# Side-chain preferences at a nanobody interface with MSS4

The target is the guanine nucleotide exchange factor MSS4 from Pterygota: MTENTEQAEVARFLDTEVSEVGKNKHGVKCQRCPSVILNDGVGTLKEISFKLPNMKKKGDTEGDTEEISHFWMVPDMFQFENVGFSNTVGNVKFLVCADCEVGPIGWHDLDTKLSYVALNRVIYSE

The starting binder is a nanobody (VHH) of 121 residues: EVQLVESGGGLVQPGGSLTLSCAASGFTFSLYPMAWYRQAPGKKRELVAGITSGGSTTYADSVKGRFTISRDNAKNSVYLQMNSLRAEDTAVYYCAAWLPNRYSGILFKYWGQGTLVTVSS

Predicted complex (target, then binder):
């Protein structure tokens, strides 16, 4: 694939999934099960860099992280449909799917009380 | 074990008022956030109001100024005072709590069974 093709795919995602005011146009869902994480219009697209632990795969033991720069920011924990909050690690909690516990799909900052769902660890409703 | 039991639902005319109650048991009530959600037929369940263990409150825009959430830690209860009710407020109202899973310790949202509010003339 060329860089122009990749740029077209990113632009199509932003046009398809992000509203004019920076909100998720469609519901945000678990990659593994039918669970809804966020209803449409709840999250705000944010560019913020965070080293999020890799989602566990068969054979994974620990330690590896992925640096992710784009998240759906959720300002109020009550607005999540189906999210679990892990035990505290440093100054954050990690987010998982409440139904199947796959994750981490994001992180929660204990100082700001803001939550962040990684764009590439979820899927989107029609 | 953990129980969230809603009460106070019923039929009310537009412009009327209703108070919902949620009695909680099986956990240390004062430590955890509580909320009210609602679901109208054919619609997604939505947040109505939330209250932290420290008493900070949040409201959906559609109910601001009309609804008030409160908690009474001595009675292990959370309340929703609903005023100036509209037909659009017709829904099943659910009490919820964020509680640690016994095995993982991860906080999950636990739901009551719901109480029906019908706003109709």
């Amino acid at each position: 694939m060329t860089e122009n093709t990749e740029q077209a795919e990113v632009a199509r995602f932003l046009d398809t999934e992000v509203s004019e005011v920076g909100k998720n146009k469609h519901g945000v869902k678990c990659q593994r099960c039918p669970s809804v994480i966020l209803n449409d219009g709840v999250g705000t697209l944010k560019e913020i860099s965070f080293k999020l632990p890799n989602m566990k795969k068969k054979g994974d033991t620990e330690g590896d992280t992925e640096e992710i720069s784009h998240f759906w920011m959720v300002p109020d924990m009550f607005q999540f449909e189906n999210v679990g909050f892990s035990n505290t690690v440093g100054n954050v909690k990690f987010l998982v799917c409440a139904d199947c516990e796959v994750g981490p799909i994001g992180w929660h900052d204990l100082d700001t009380k803001l939550s962040y769902v990684a764009l590439n660890r979820v899927i989107y409703s029609e | 074990e953990v129980q969230l039991v809603e009460s106070g639902g019923g039929l009310v005319q537009p412009g009327g008022s209703l108070t919902l109650s949620c009695a909680a048991s099986g956990f240390t009530f004062s430590l955890y956030p509580m909320a009210w959600y609602r679901q109208a037929p054919g619609k997604k369940r939505e947040l109505v109001a939330g209250i932290t263990s420290g008493g900070s409150t949040t409201y959906a825009d559609s109910v601001k100024g009309r609804f008030t959430i409160s908690r009474d830690n001595a009675k292990n209860s959370v309340y929703l005072q609903m005023n100036s009710l509209r037909a659009e407020d017709t829904a099943v109202y659910y009490c919820a709590a964020w509680l640690p899973n016994r095995y993982s310790g991860i906080l999950f949202k636990y739901w009551g069974q719901g109480t029906l509010v019908t706003v109709s003339s």

The site on the target comprises helical residues M77 and F78, strand residues V83, G84, F85 and V96, and loops carrying D76, F80, E81, S86, A98 and E101. In the starting design, binder P33, A35, L47 and W98 gather around target F78, while CDR3 residues 106 to 108 lie against the strands. Numbering is sequential along each chain and follows no antibody scheme.

Every structure and binding outcome here is a computed prediction, not a measurement. Each variant is built on and compared with the template, the best design up to that point.

## CDR3 and the surroundings of target F78

K109R is set against the starting template, and the predicted advantage goes to the variant. The original CDR3 lysine donates a hydrogen bond to the backbone of target F80, whereas arginine reaches the backbone of both F80 and E81. Its broad guanidinium group probably suits this loop because it can bridge neighbouring carbonyl oxygens. R109 is carried forward.

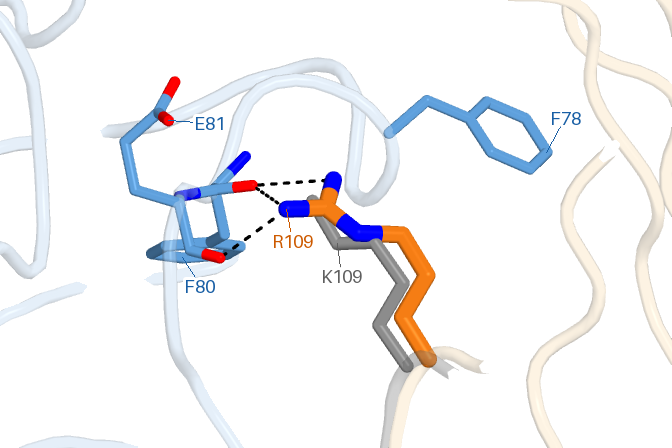
K109R is shown beside target F78, F80 and E81, with the old side chain gray, the new one orange and target residues blue. In every panel, a dashed line is a polar contact in that particular model; the text counts only contacts that most of the models share.

Swap in T58M and G105N, and the binder ends up far weaker in prediction. In the template, CDR2 residue T58 hydrogen-bonds to target D76 and rests against D76 and F78, while CDR3 residue G105 only grazes target F85 and N87. The variant cannot be placed reliably on the target. Loss of the threonine hydroxyl or of glycine's backbone freedom could be responsible, and neither change is kept.

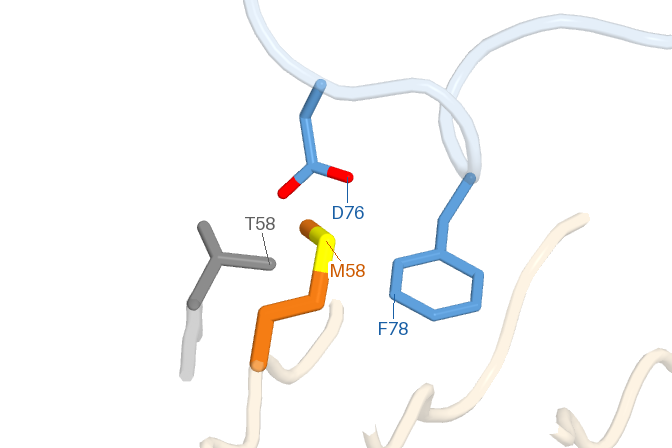
T58M is shown with target D76 and F78.

The variant carrying I106L and L107K shows a large loss in predicted affinity. Binder I106 normally covers target G84, F85, S86 and V96, and binder L107 lies against F85 while forming a backbone hydrogen bond with it. No dependable model of the new complex emerges. Altered branching or a charge on this largely nonpolar surface may disturb the pairing. The template stands.

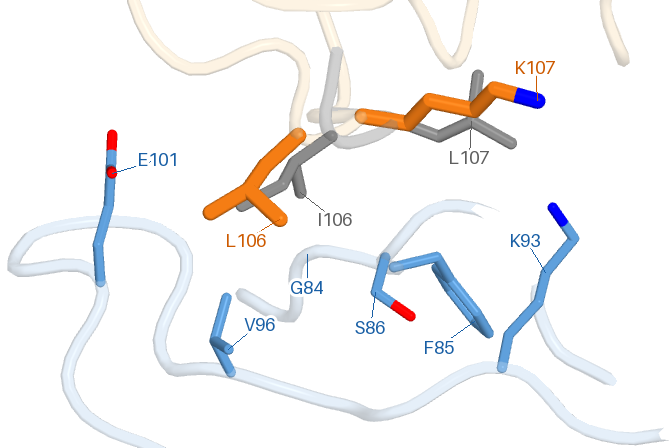
I106L and L107K are shown with target G84, F85, S86, K93, V96 and E101.

Here P33A and N101D are examined, and predicted binding is enhanced by the pair. In CDR1, alanine touches target M77 and F78 just as proline does. At CDR3 position 101, neither asparagine nor aspartate makes a persistent target contact. The contacts therefore do not explain the gain or assign it to either change. Both enter the template.

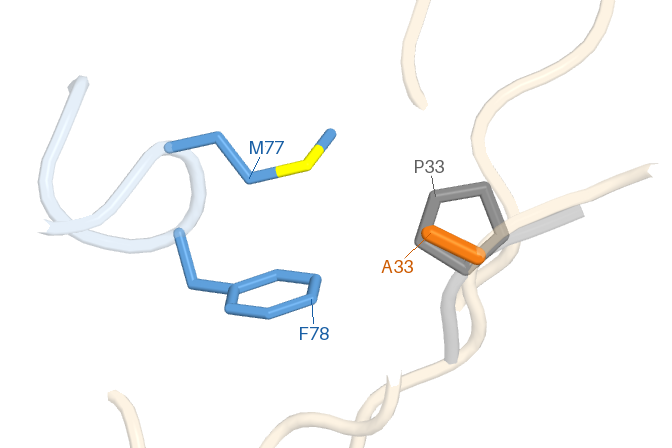
P33A is shown with target M77 and F78.

With L107F in place, predicted binding falls sharply. Phenylalanine preserves both the backbone hydrogen bond and the packing that leucine makes with target F85. Elsewhere, however, binder A33 loses target M77 and binder W98 loses target F85. The larger ring may be accommodated only by shifting other parts of the interface, and L107 is retained.

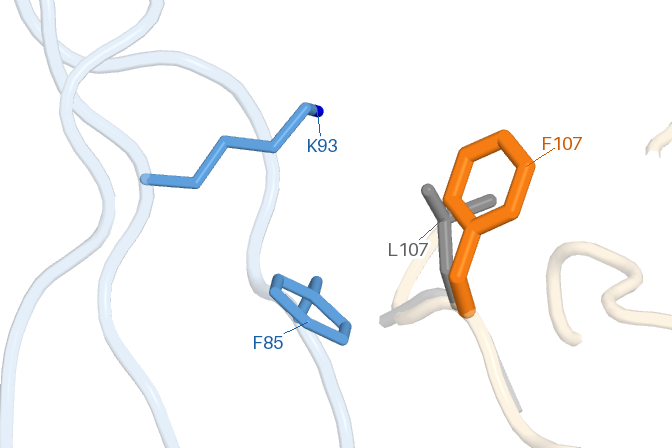
L107F is shown with target F85 and K93.

For A33V with I106A versus the template, the computed advantage lies with the template by a wide margin. Binder A33 contacts target M77 and F78, and binder I106 contacts target G84, F85 and V96. The variant's position on the target is uncertain. Valine could crowd the helix, or alanine could leave the strands poorly covered, but the two effects cannot be separated.

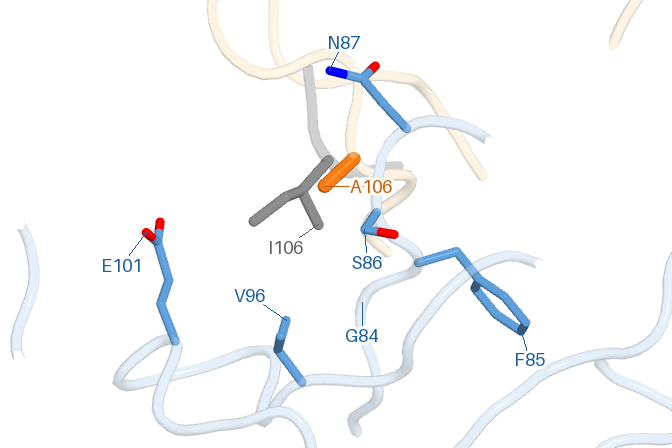
I106A is shown with target G84, F85, S86, N87, V96 and E101.

## Positions facing target E101 and D76

Swap in F108K and R109K, and the nanobody is expected to bind about as well as the template. Binder F108 lies against target G84, A98 and E101. Lysine there keeps the A98 contact, adds a hydrogen bond to its backbone and forms a salt bridge with E101. Binder K109 reaches the backbone of target F80 and E81 in this model, as arginine does.

Elsewhere, binder K44 gains a salt bridge to target D40, and binder W98 gains contact with target V83. Against this, binder A33 loses target M77, binder I106 loses target F85, and binder D101 approaches the like-charged target E101. Since R109K reverses an earlier gain, a benefit from F108K may be masked. The template is unchanged.

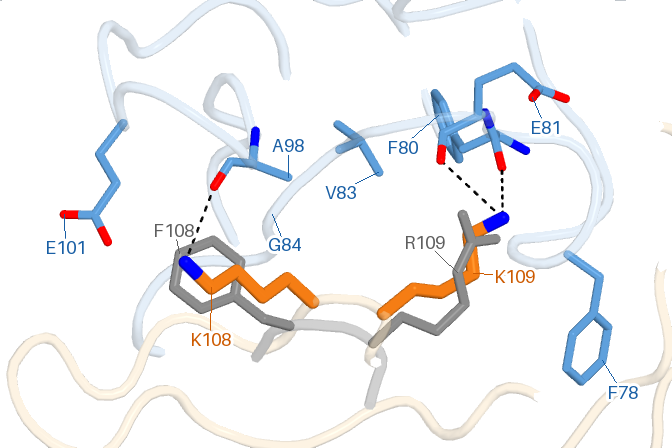
F108K and R109K are shown with target F80, E81, G84, A98, E101 and nearby residues.

Variant G50K, assessed against the target, gives a large loss in predicted affinity. The CDR2 glycine hardly meets target F78, whereas lysine lies against D76 and F78 and forms a salt bridge with D76. Binder framework residues Y37 and K44 also gain contacts. However, binder T58 loses its hydrogen bond and packing with target D76, and binder A33 loses target M77. The long side chain seems to displace a better-fitting arrangement, so G50 stays.

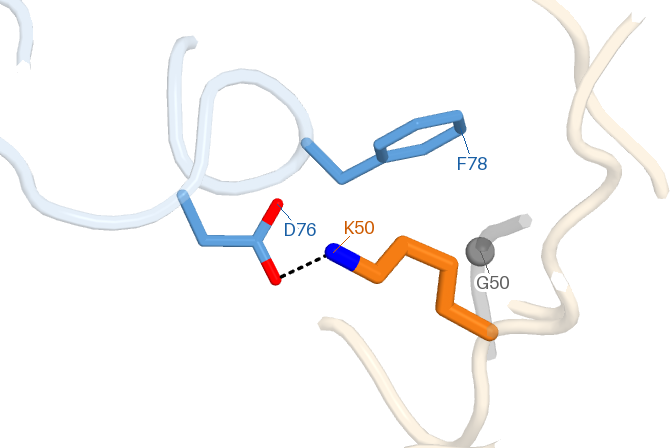
G50K is shown with target D76 and F78.

Here I106F is examined together with F108K, and modelled binding is enhanced. Compared with isoleucine, binder F106 gives up target G84, keeps F85 and V96, and extends to S86 and E101. Binder K108 also leaves target G84 but stays against A98 and E101, adding a hydrogen bond to the A98 backbone and a salt bridge to E101. Binder S104 gains a hydrogen bond to the same glutamate, although binder D101 now sits near it too.

A plausible reading is that the ring covers the nonpolar strand surface while the lysine complements its acidic edge. Neither change is tested alone, and both are carried forward.

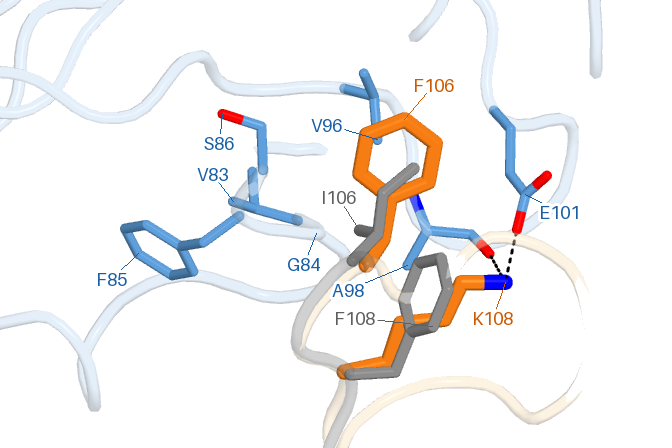
I106F and F108K are shown with target V83, G84, F85, S86, V96, A98 and E101.

## CDR2 and CDR3 across the target helix and strands

With W98L and R109K in place, predicted binding falls steeply. In the template, CDR3 residue W98 spans target M77, F78 and F85, and binder R109 bonds to the backbone of target F80 and E81. The variant has no reliable bound arrangement. Earlier designs dock with K109, which makes loss of the large indole ring the likelier cause, though this pair does not isolate it. Neither change is kept.

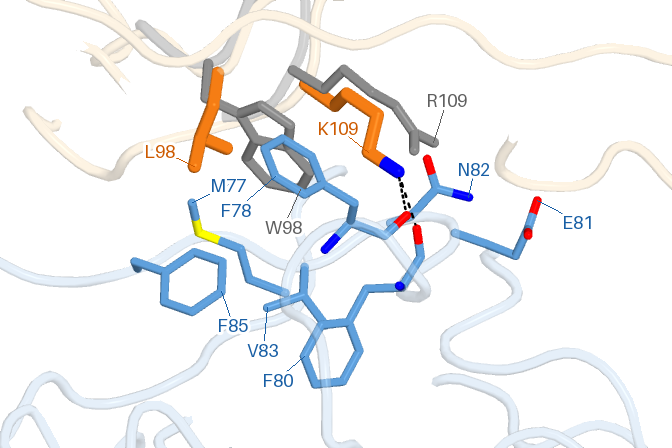
W98L and R109K are shown with target M77, F78, F80, E81, N82, V83 and F85.

For W98Y versus the template, the predicted advantage goes to the template. Tyrosine maintains tryptophan's contacts with target M77 and F78 but no longer reaches F85, and binder T52 loses its contact with target F78. A single aromatic ring appears sufficient to meet the helix but too small to link it to the strand.

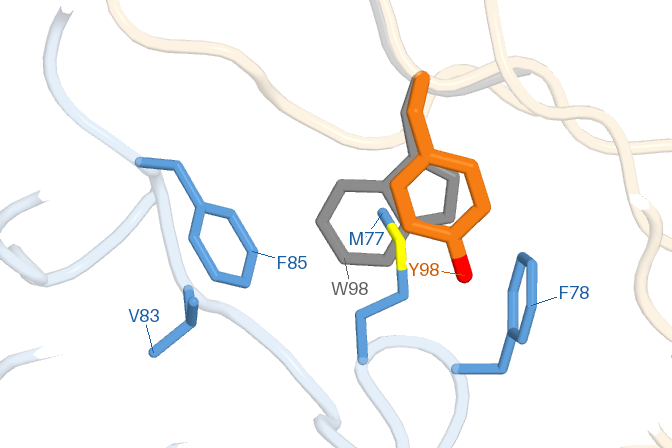
W98Y is shown with target M77, F78, V83 and F85.

Swap in T58H and S104F, and the binder is predicted to end up much weaker. The template's hydroxyl groups at these positions bond to target carboxylates, T58 to D76 and S104 to E101. Both give way to bulkier rings, and no trustworthy complex results. Lost hydrogen bonds or crowding at either position could account for this. The template stands.

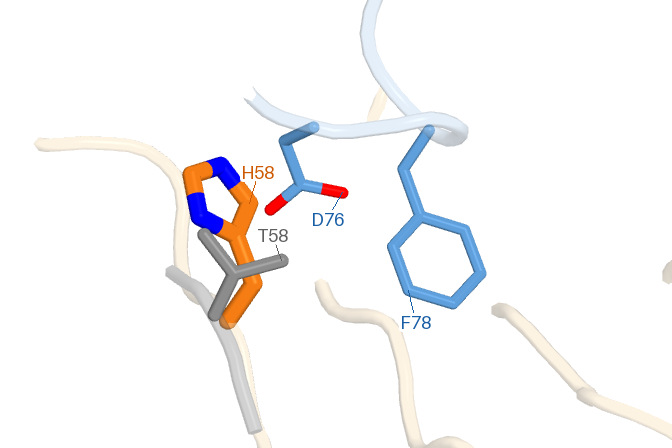
T58H is shown with target D76 and F78.

The variant combining G50R and T52N shows a large loss in computed affinity. Both CDR2 positions face target F78, which T52 rests against and G50 only brushes. The new contacts cannot be assigned with confidence. Crowding by arginine would agree with the G50K result, but losing the threonine's packing may also matter. Both changes are set aside.

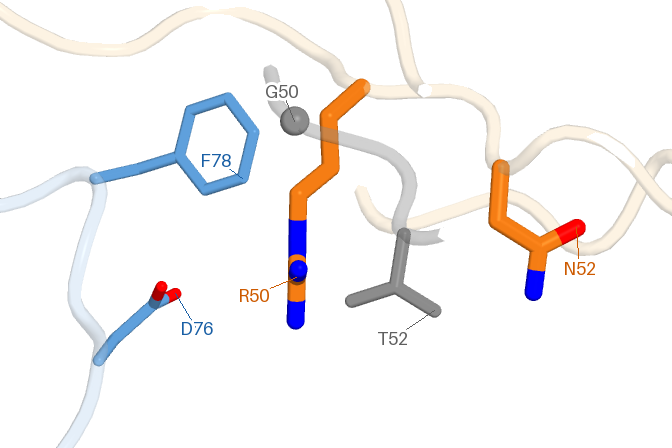
G50R and T52N are shown with target D76 and F78.

Here T58K and D101R are examined, and predicted binding is greatly diminished. Binder K58 still touches target D76 and F78 but lacks threonine's hydrogen bond. Binder R101 replaces the like-charge pairing with packing and a salt bridge to target E101, and it bonds to the backbone of target A98 and D99. Binder R109 also gains packing with target E81.

Binder K108, however, loses its hydrogen bond to target A98 and its packing with A98 and E101. Arginine may thus compete for a site that lysine already serves, although its effect cannot be separated from that of T58K. The template is retained.

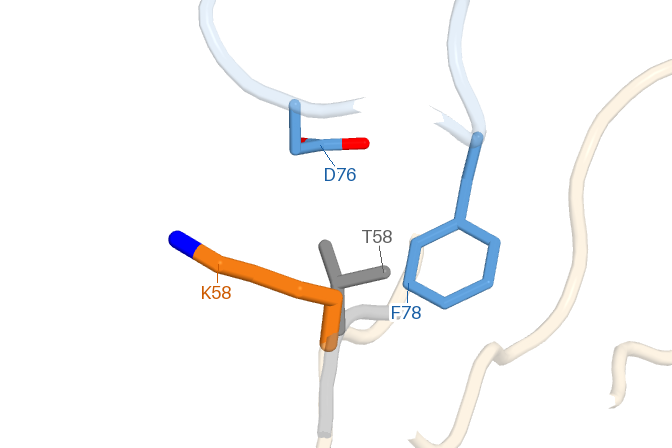
T58K is shown with target D76 and F78.

With W98I in place, modelled binding drops sharply. Tryptophan links target M77, F78 and F85, whereas the isoleucine variant finds no convincing placement. This single change shows how much depends on binder position 98, where a short, branched side chain presumably cannot replace the broad indole surface. W98 stays.

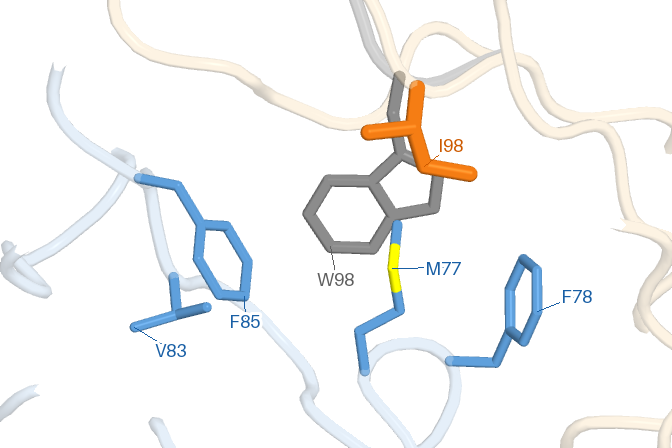
W98I is shown with target M77, F78, V83 and F85.

G50Y with S104Y is set against the template, and the prediction strongly favors the template. One tyrosine replaces the glycine that skims target F78, and the other replaces the serine that bonds to target E101. The bound geometry is unresolved. Excess bulk is a reasonable explanation at either position, in line with the earlier enlargements there.

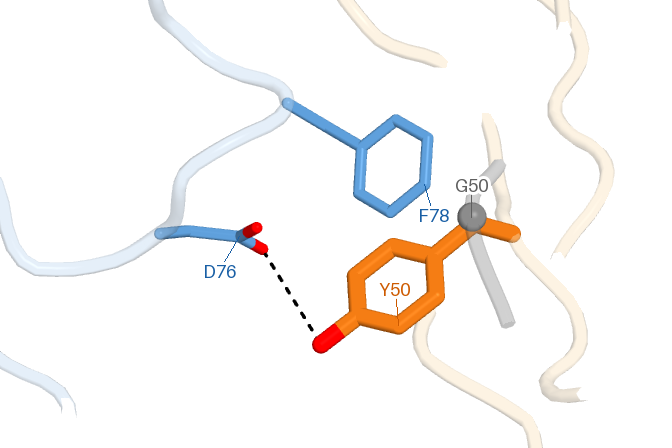
G50Y is shown with target D76 and F78.

Swap in G50P and T58V, and the expected result is a far weaker binder. Proline meets target F78 more fully than glycine does. Valine, although shaped like threonine, has no hydroxyl and keeps no steady contact with target D76 or F78. Binder K44 and W98 gain contacts, but binder A33 loses target M77 and binder T52 loses target F78. The missing hydrogen bond, a proline-distorted backbone or both may be at fault, and neither change is kept.

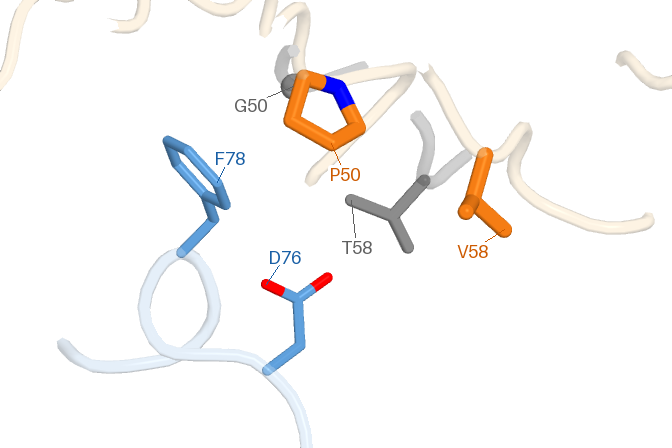
G50P and T58V are shown with target D76 and F78.

Variant F106D, assessed against the target, gives a large loss in predicted affinity. Phenylalanine covers target F85, S86, V96 and E101, whereas aspartate touches only S86 and brings a negative charge close to E101. Lost hydrophobic contact and electrostatic repulsion probably both contribute. F106 is retained.

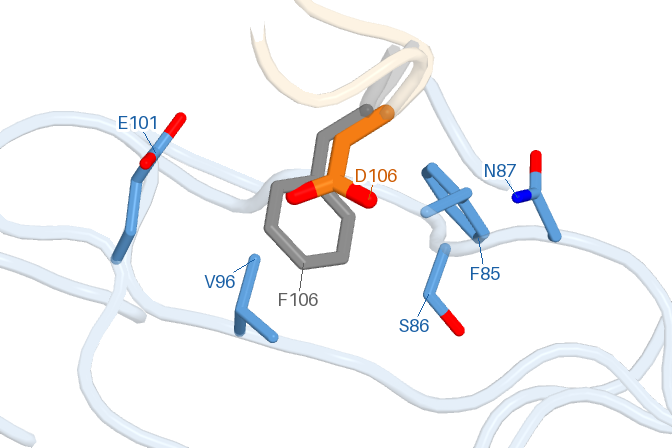
F106D is shown with target F85, S86, N87, V96 and E101.

## The interface as a whole

The best design overall carries P33A, N101D, I106F, F108K and K109R. Its interface is modelled with confidence, and it is predicted to bind far better than the starting nanobody.

Its sequence is: EVQLVESGGGLVQPGGSLTLSCAASGFTFSLYAMAWYRQAPGKKRELVAGITSGGSTTYADSVKGRFTISRDNAKNSVYLQMNSLRAEDTAVYYCAAWLPDRYSGFLKRYWGQGTLVTVSS

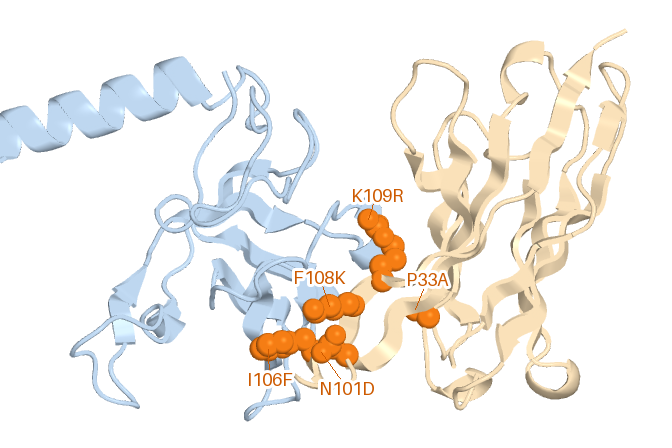
The whole final complex is shown with the target pale blue, the binder pale orange and the side chains that differ from the start as orange spheres.

The predictions favor a binder that encloses target F78 without crowding it. Tryptophan at binder position 98 links target M77 and F78 to F85, with tyrosine poorer and isoleucine much poorer. Binder A33, A35, L47 and T52 complete this enclosure, and position 50 is best left as glycine. Threonine at binder position 58 supplies a hydrogen bond to target D76. Every variant replacing it fares much worse, although each also carries a second change.

Along the target strands, the predictions favor a sizeable hydrophobic residue at binder position 106 and leucine at 107, whose backbone pairs with target F85. The preferred combination joins F106 with K108, which engages target A98 and E101. The small S104 also bonds to target E101, and arginine at binder position 109 holds the backbone of target F80 and E81.

The changes to avoid on the binder are a smaller side chain at 98, aspartate at 106, phenylalanine at 107, added bulk at 50 and, less certainly, aromatic rings at 104. New salt bridges to the target's acidic residues do not ensure better predicted binding, particularly when they come at the expense of existing hydrogen bonds and packing.